The target was an AMED_5909 family protein from Actinokineospora.

Target sequence: MKKVKEPRTLAEAHELLSPLCPGQDRPLAERLAFYRRSVQVYERIAEIDRAHHHEALYWVGRERAKAEEIEGRIRQQREVSGRVDSAG

Starting binder sequence: DEFFKSYAAIKKAKSKEEIERALREFKEQRERELAQAKEEGDEEEVDFIKGGFNVEYWHLSEVAKKKLAQ

Here is the predicted structure of the unmutated complex.
């Protein structure tokens, strides 16, 4: 029961990830970790679920773009923190 | 993330009304985001929302259909 269920279809990936997605008010590091994991999940689906290959690739790109956006915000936060301590 | 939020809401829904509301709210939210991106002239965001909506809504509709079949 504690074993990570490896999704084998796009639908299973959505079911795994949807309850795990942190809200926008959660720390950026937590959100980044989620999107990095979701990229890995959808990349595997793209290799396994041939019927949904193009759809899985869309999700890889989507999650990757989200991760990149959050990485940029973390960098911005660090720059602001370096000038005036982050209020967090 | 509106997709994952809506997907989880449908999976946990306890009535047909909750399922249909989740689908409607997702569609309406994406429509608002699309209108805002168009107003701002953010063509990359417009394309992202349009392409993503087709894929996302299909998946939300599939899970909703399965819940309603129960």
């Amino acid at each position: 029961m504690k074993k990570v269920k490896e999704p084998r279809t796009l639908a299973e990936a959505h079911e795994l990830l949807s309850p795990l997605c942190p809200g926008q008010d959660r720390p950026l590091a937590e959100r980044l970790a989620f999107y990095r994991r979701s990229v890995q999940v959808y990349e595997r689906i793209a290799e396994i679920d041939r019927a949904h290959h193009h759809e899985a690739l869309y999700w890889v790109g989507r999650e990757r773009a989200k991760a990149e956006e959050i990485e940029g915000r973390i960098r911005q936060q660090r720059e602001v923190s370096g000038r005036v301590d982050s209020a967090g | 993330d509106e997709f994952f939020k809506s997907y989880a809401a449908i999976k946990k829904a306890k009535s047909k009304e909750e399922i249909e509301r989740a689908l409607r709210e997702f569609k309406e939210q994406r429509e608002r985001e699309l209108a805002q991106a168009k107003e701002e002239g953010d063509e990359e965001e417009v394309d992202f929302i349009k392409g993503g909506f087709n894929v996302e809504y299909w998946h939300l509709s599939e899970v909703a259909k399965k819940k309603l079949a129960q």

All structures were computer models, and every effect on binding was predicted from them rather than measured.

## Gly52 to Ala

Mutating binder Gly52 to Ala gave a variant that ranked better and became the working design. Both residues only grazed target Tyr58, but further along helix 3, binder Glu56 gained a hydrogen bond to Tyr58 and packing against target Arg62, while binder His59 gained a hydrogen bond to target His14. Alanine favors helices more than glycine does, so it may have steadied this stretch.

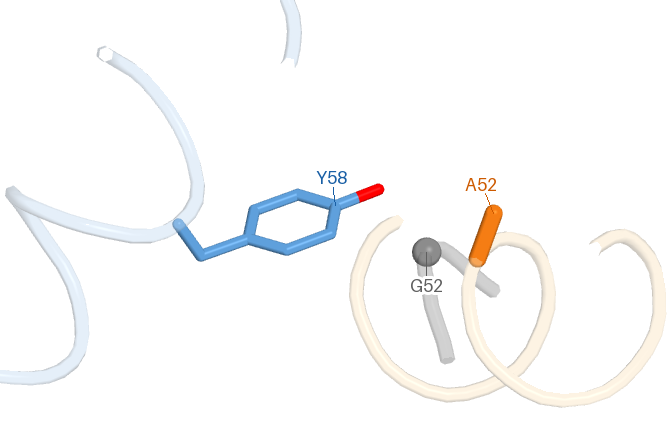
Gly52 to Ala, with the old residue in gray, the new one in orange and target Tyr58 in blue. The close-ups each come from a single predicted structure, whose polar contacts are dashed; only those that persist from model to model count as bonds in the text.

## Ala8 to Ser

Changing Ala8 to Ser in binder helix 1 left the ranking about the same, so alanine stayed. Alanine had rested against target Ser18, whereas serine hydrogen-bonded to that residue's backbone. The new bond perhaps only repaid the cost of taking a hydroxyl out of water.

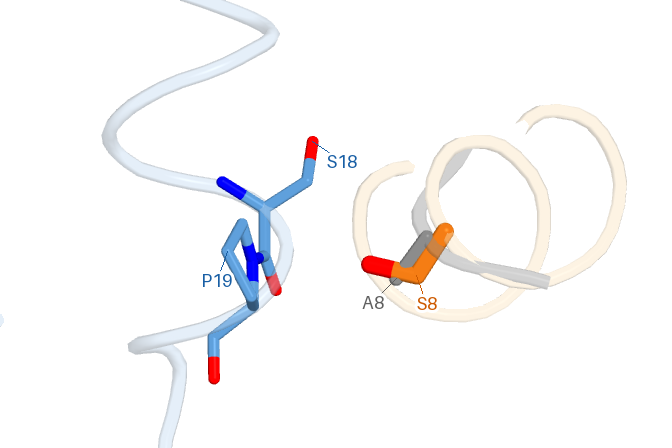
Ala8 to Ser beside target Ser18 and Pro19.

## Val55 to Ala

Val55 to Ala, in binder helix 3, made no clear difference to predicted binding and was not kept. Alanine still reached target Tyr58 as valine had, which may explain why the smaller side chain was tolerated.

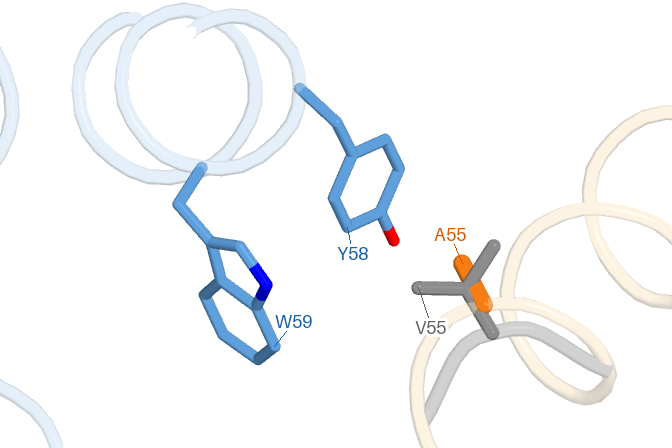
Val55 to Ala with target Tyr58 and Trp59.

## Val55 to Ile

Binder Val55 to Ile was predicted to strengthen binding and was carried forward. Isoleucine kept the packing against target Tyr58, while binder His59 stopped packing against target His14. The extra carbon may have covered the tyrosine ring better, although the contacts alone did not explain the gain.

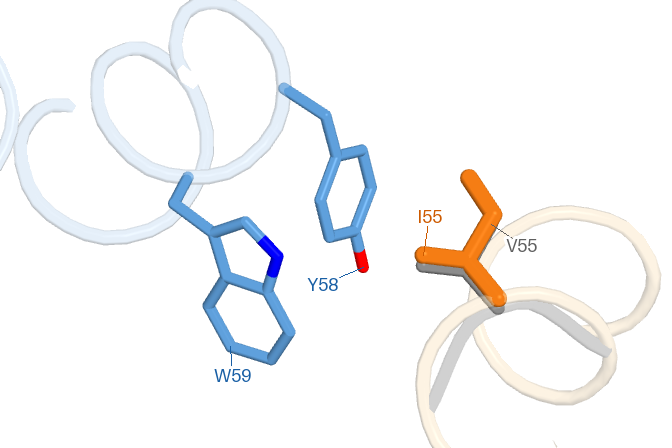
Val55 to Ile with target Tyr58 and Trp59.

## Glu56 to Asp and Lys66 to Gln

With Glu56 to Asp and Lys66 to Gln, both in helix 3, the binder ranked far worse, and neither mutation was kept. The variant could not be placed on the target with confidence. Glu56 had hydrogen-bonded to target Tyr58, formed a salt bridge with target Arg62, and packed against both and Trp59. Binder Lys66 had no lasting contact, making aspartate's shorter reach the likelier cause, though it was not tested alone.

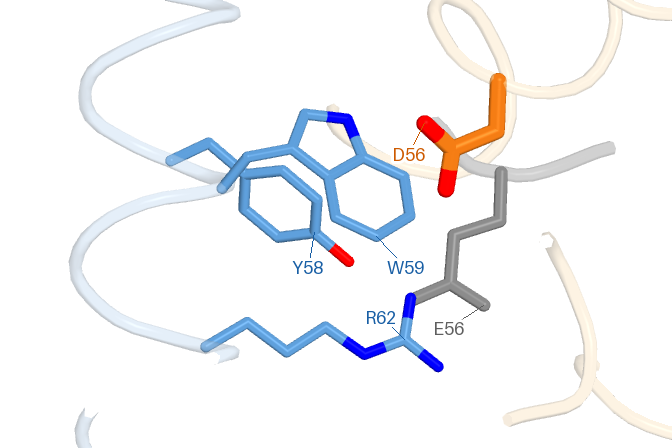
Glu56 to Asp among target Tyr58, Trp59 and Arg62.

## Lys11 to Phe and Ile55 to Glu

The variant carrying Lys11 to Phe and Ile55 to Glu was expected to be a far weaker binder and was dropped. No reliable complex emerged. Phenylalanine in helix 1 could not replace lysine's salt bridge with target Glu15, and glutamate put a charge where isoleucine had lain against target Tyr58. Either could have contributed.

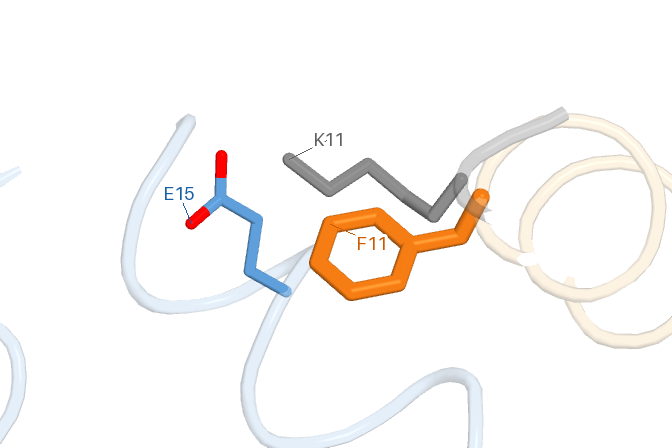
Lys11 to Phe near target Glu15, with the variant superimposed on the earlier design's pose.

## Phe3 to Ile and Ile55 to Tyr

Pairing binder Phe3 to Ile with Ile55 to Tyr was predicted to weaken binding greatly, so the working design stood. The variant's position on the target was uncertain. Phe3, in helix 1, had packed against the rings of target His14 and Trp59, which a branched aliphatic side chain may match poorly. Tyrosine may also have been too bulky beside target Tyr58.

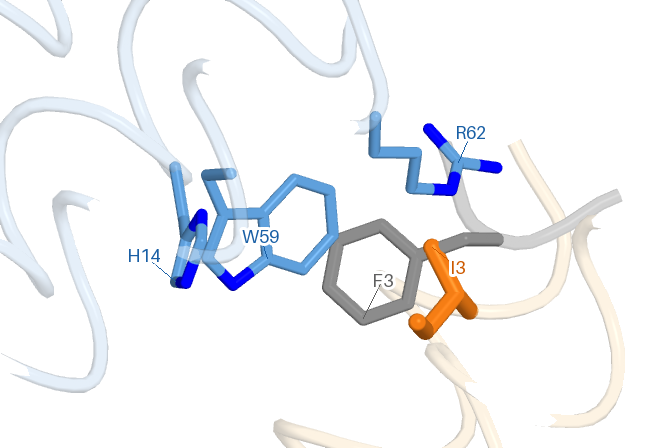
Phe3 to Ile with target His14, Trp59 and Arg62.

## Glu56 to Met

On its own, binder Glu56 to Met ranked far worse and was discarded, with no dependable binding mode found. Methionine has roughly glutamate's reach but lacks the carboxylate that engaged target Arg62 and Tyr58. This suggested that hydrophobic packing could not stand in for those polar interactions.

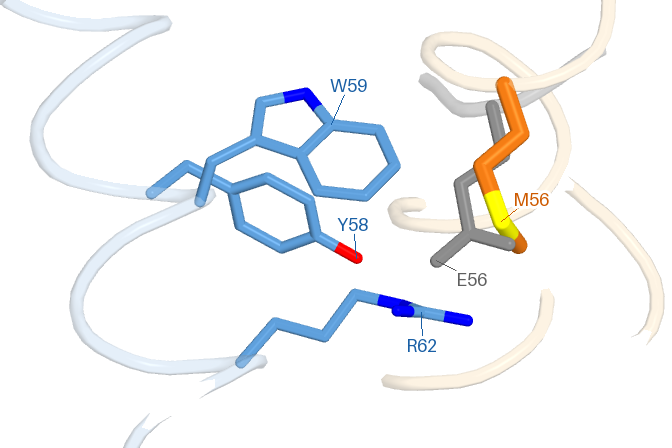
Glu56 to Met among target Tyr58, Trp59 and Arg62.

## Tyr7 to Leu and Ala8 to Phe

Tyr7 to Leu and Ala8 to Phe, neighbors in binder helix 1, together ranked worse and were not adopted. Leucine kept tyrosine's contacts with target His14 and Ser18 but missed Glu15, while phenylalanine leaned on target Pro19 instead of Ser18. Binder His59 regained packing against target His14, but binder Lys11 and Glu56 lost theirs against target Glu15 and Tyr58, respectively. The losses apparently outweighed the gains.

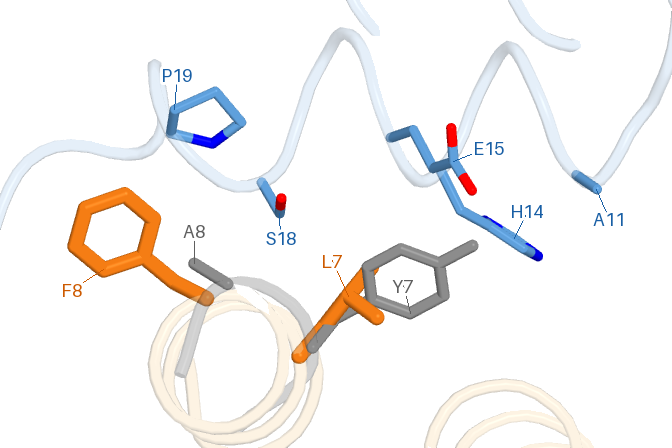
Tyr7 to Leu and Ala8 to Phe along target His14, Glu15, Ser18 and Pro19.

## Ile55 to Phe and Glu56 to Gln

Combining Ile55 to Phe with Glu56 to Gln gave what was expected to be a much weaker binder, and both were left behind. Modelling produced no trustworthy pose. Glutamine can hydrogen-bond but cannot form a salt bridge with target Arg62, so the result fitted a need for glutamate. Phenylalanine crowding target Tyr58 was another possibility.

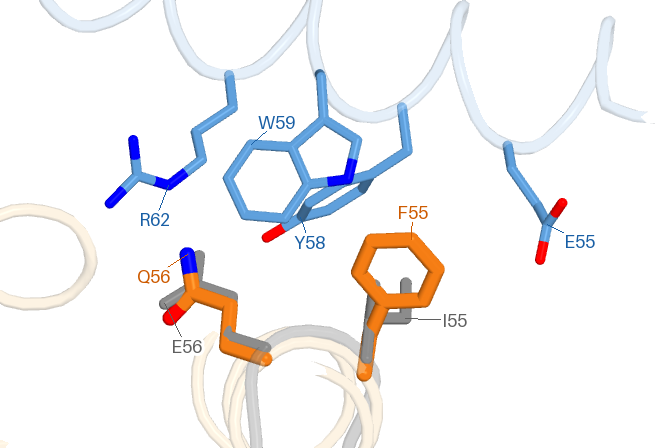
Ile55 to Phe and Glu56 to Gln near target Tyr58, Trp59 and Arg62, with the variant overlaid on the earlier design's pose.

## Phe4 to His and Lys11 to Leu

Phe4 to His together with Lys11 to Leu, both in binder helix 1, ranked far better, and this variant became the working design. Phe4 had sat among target Leu17, Ser18, Cys21, Phe34 and Glu63. Histidine still packed against Ser18, Cys21 and Phe34 and added hydrogen bonds to Ser18 and Glu63, plausibly a better match for a partly polar pocket.

Leu11 gave up lysine's salt bridge with target Glu15 but still lay against that residue. It also reached target Pro19, as did binder Ala8. Neither mutation was tried alone, so the gain could only be assigned to the pair.

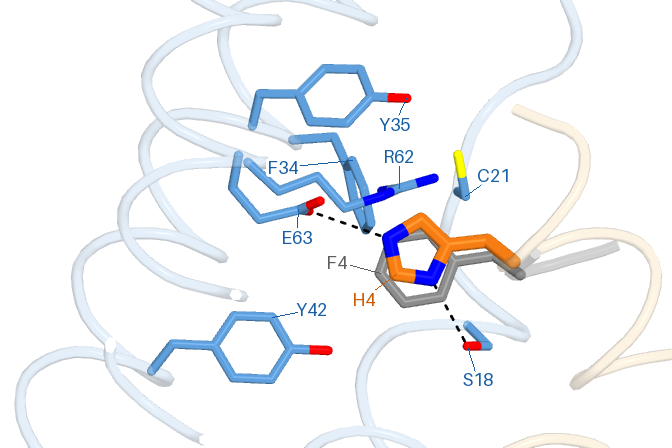
Phe4 to His surrounded by target Ser18, Cys21, Phe34 and Glu63.

## Phe3 to Arg and Leu11 to Ile

Binder Phe3 to Arg plus Leu11 to Ile was predicted to weaken binding sharply and was set aside. No convincing complex was available to inspect. Arginine may have been a poor substitute for a ring against target His14 and Trp59, and β-branched isoleucine may have fitted target Glu15 and Pro19 less well than leucine.

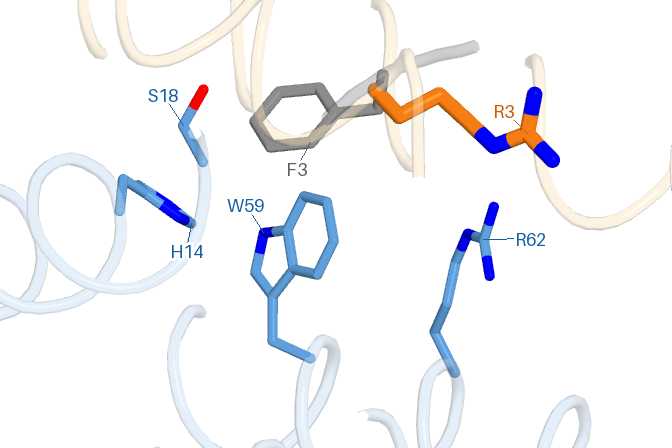
Phe3 to Arg with target His14, Ser18, Trp59 and Arg62.

## Phe3 to Asp and Tyr7 to Asp

After Phe3 to Asp and Tyr7 to Asp, the binder ranked far worse, and the working design kept both rings. The variant shifted on the target. Asp3 left target His14 and Trp59 for a salt bridge with Arg62, while Asp7 hydrogen-bonded to His14 and Trp59 and lacked tyrosine's contacts with Glu15 and Ser18. Binder Asp1 lost its bonds to target Tyr35 and Arg62. The new polar contacts seemingly could not make up for these losses and the missing aromatic surface.

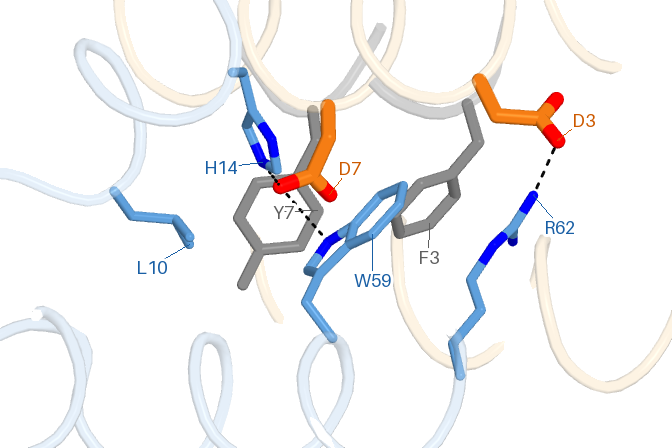
Phe3 to Asp and Tyr7 to Asp near target His14, Trp59 and Arg62, with the old binder superimposed on the new pose.

## Glu2 to Met and His59 to Ser

The variant with Glu2 to Met and His59 to Ser was expected to be a stronger binder and took over as the working design. Position 2, in helix 1, had no consistent target contact before or after. Ser59 kept the hydrogen bond to target His14 while shedding histidine's packing against target Leu10 and Trp59, and binder Ala52 now packed against target Tyr58. The smaller residue may have let helix 3 settle closer, but a contribution from Met2 could not be excluded.

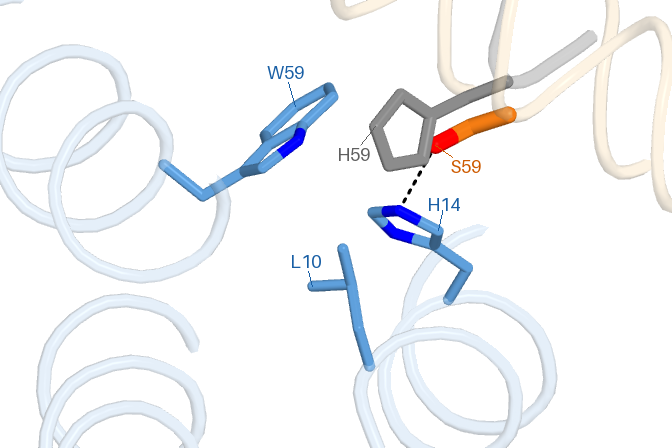
His59 to Ser with target Leu10, His14 and Trp59.

## Phe3 to Trp and His4 to Phe

Mutating binder Phe3 to Trp and His4 to Phe made the design rank far worse, so neither was retained. Tryptophan found no partners beyond target His14 and Trp59. Phe4 recovered its earlier packing and made a backbone hydrogen bond with target Ser18, but its ring could not supply histidine's bonds to Ser18 and Glu63. Binder Leu11 also lost touch with target Pro19, and binder Ser59 lost its bond to target His14. This fitted a preference for histidine, although tryptophan's bulk could also have been responsible.

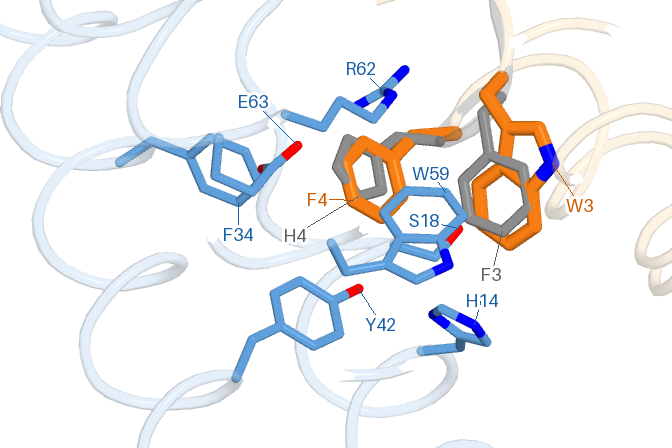
Phe3 to Trp and His4 to Phe with target His14, Ser18, Phe34, Trp59 and Glu63.

## Asp1 to Tyr and His4 to Lys

Asp1 to Tyr with His4 to Lys was predicted to make binding much weaker and was rejected. Asp1, in the binder's N-terminal loop, had hydrogen-bonded to target Tyr35, formed a salt bridge with target Arg62 and packed against target Tyr35 and Lys66. Tyrosine touched only target Gln24.

Lys4 stayed in the pocket, trading histidine's hydrogen bonds for a salt bridge with target Glu63. That was apparently too little compensation, especially as binder Glu56 lost packing against target Arg62 and binder Ser59 lost its bond to target His14.

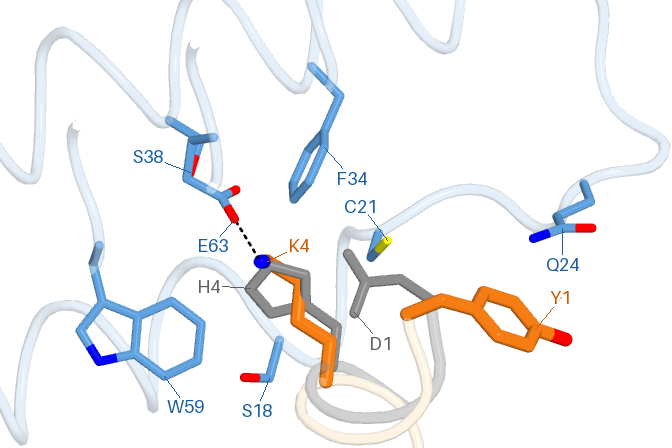
Asp1 to Tyr and His4 to Lys with target Ser18, Cys21, Gln24, Phe34 and Glu63.

## Ala8 to Met

Binder Ala8 to Met ranked worse, and alanine remained. Methionine packed against target Ser18 and Pro19, which alanine had only brushed, but binder Leu11 lost its contacts with target Glu15 and Pro19. The longer side chain probably competed for space with Leu11, one helical turn away.

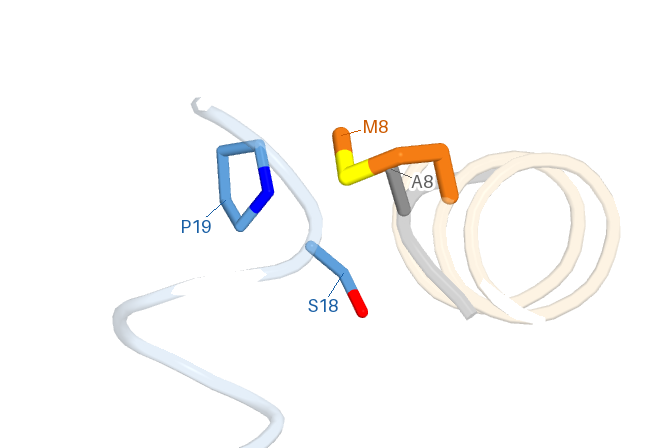
Ala8 to Met beside target Ser18 and Pro19.

## Asp1 to Glu

Lengthening binder Asp1 to Glu was predicted to weaken binding, so it was not carried forward. Glutamate kept the salt bridge with target Arg62 and remained near the like charge of target Glu63. However, it lost the packing against target Tyr35 and Lys66, and the hydrogen bond to Tyr35 now involved the backbone. With charge unchanged, the shorter side chain appeared to fit better.

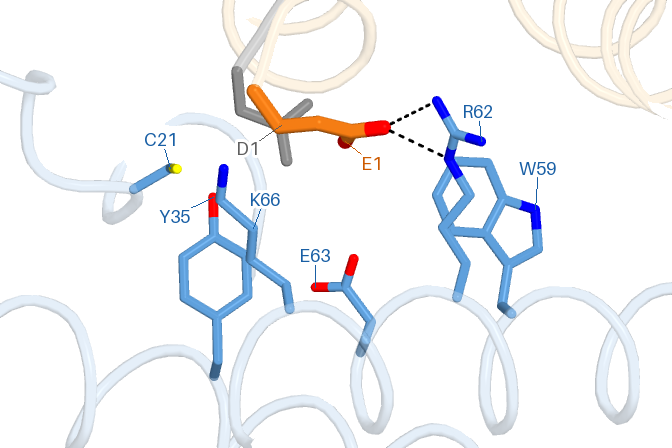
Asp1 to Glu with target Tyr35, Arg62, Glu63 and Lys66.

## Leu11 to Arg and Ile55 to Leu

With Leu11 to Arg and Ile55 to Leu, the variant was expected to be a far weaker binder, leaving the working design unchanged. Arginine lay against target Glu15 without forming a salt bridge and lost the contact with target Pro19. Leu55 still packed against target Tyr58. These modest contact changes did not fully explain so large a drop.

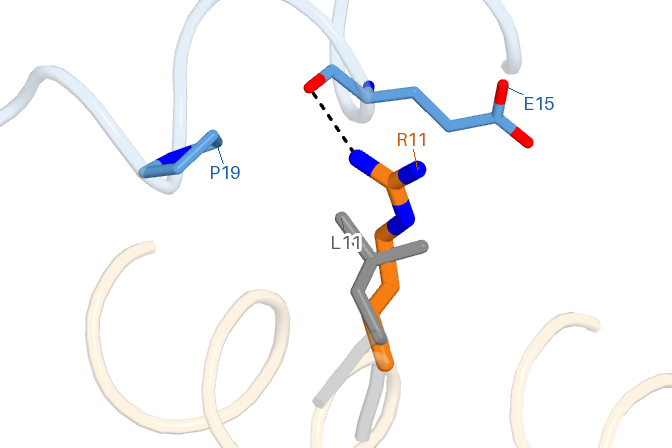
Leu11 to Arg beside target Glu15 and Pro19.

## What the predictions favor

The best design overall ranked far better than the start and carried Glu2 to Met, Phe4 to His, Lys11 to Leu, Gly52 to Ala, Val55 to Ile and His59 to Ser. Its interface was predicted with confidence.

Final binder sequence: DMFHKSYAAILKAKSKEEIERALREFKEQRERELAQAKEEGDEEEVDFIKGAFNIEYWSLSEVAKKKLAQ

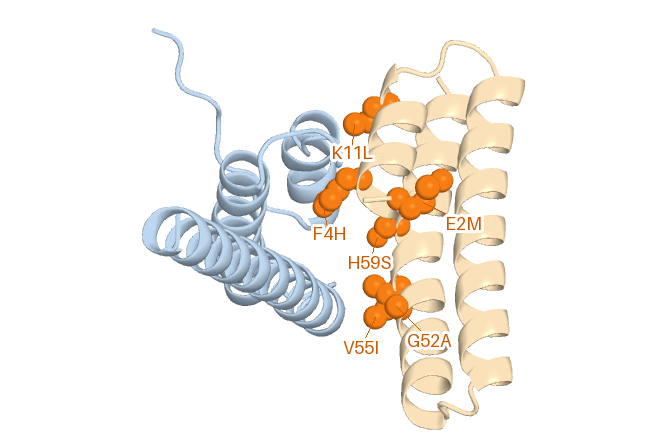
The whole final complex, with the target in pale blue, the binder in pale orange and side chains that differ from the start as orange spheres.

Along binder helix 1, the predictions favored aromatic Phe3 against target His14 and Trp59, and Tyr7 across target His14, Glu15 and Ser18. As a pair, they favored His4, a hydrogen-bonding ring for target Ser18 and Glu63, and hydrophobic Leu11 reaching target Pro19. Just before the helix, the short acid Asp1 suited target Tyr35 and Arg62.

On binder helix 3, they favored small Ala52 and branched Ile55 against target Tyr58, with Glu56 linking target Tyr58 and Arg62. A small hydrogen-bonding Ser59, introduced alongside Met2, sufficed opposite target His14.

The clearest things to avoid were replacing binder Glu56 or Phe3. Every variant that did so ranked far worse, although Phe3 was never changed alone. The predictions also argued against a longer acid at binder position 1 and a bulky side chain at position 8, where alanine and serine did about equally well.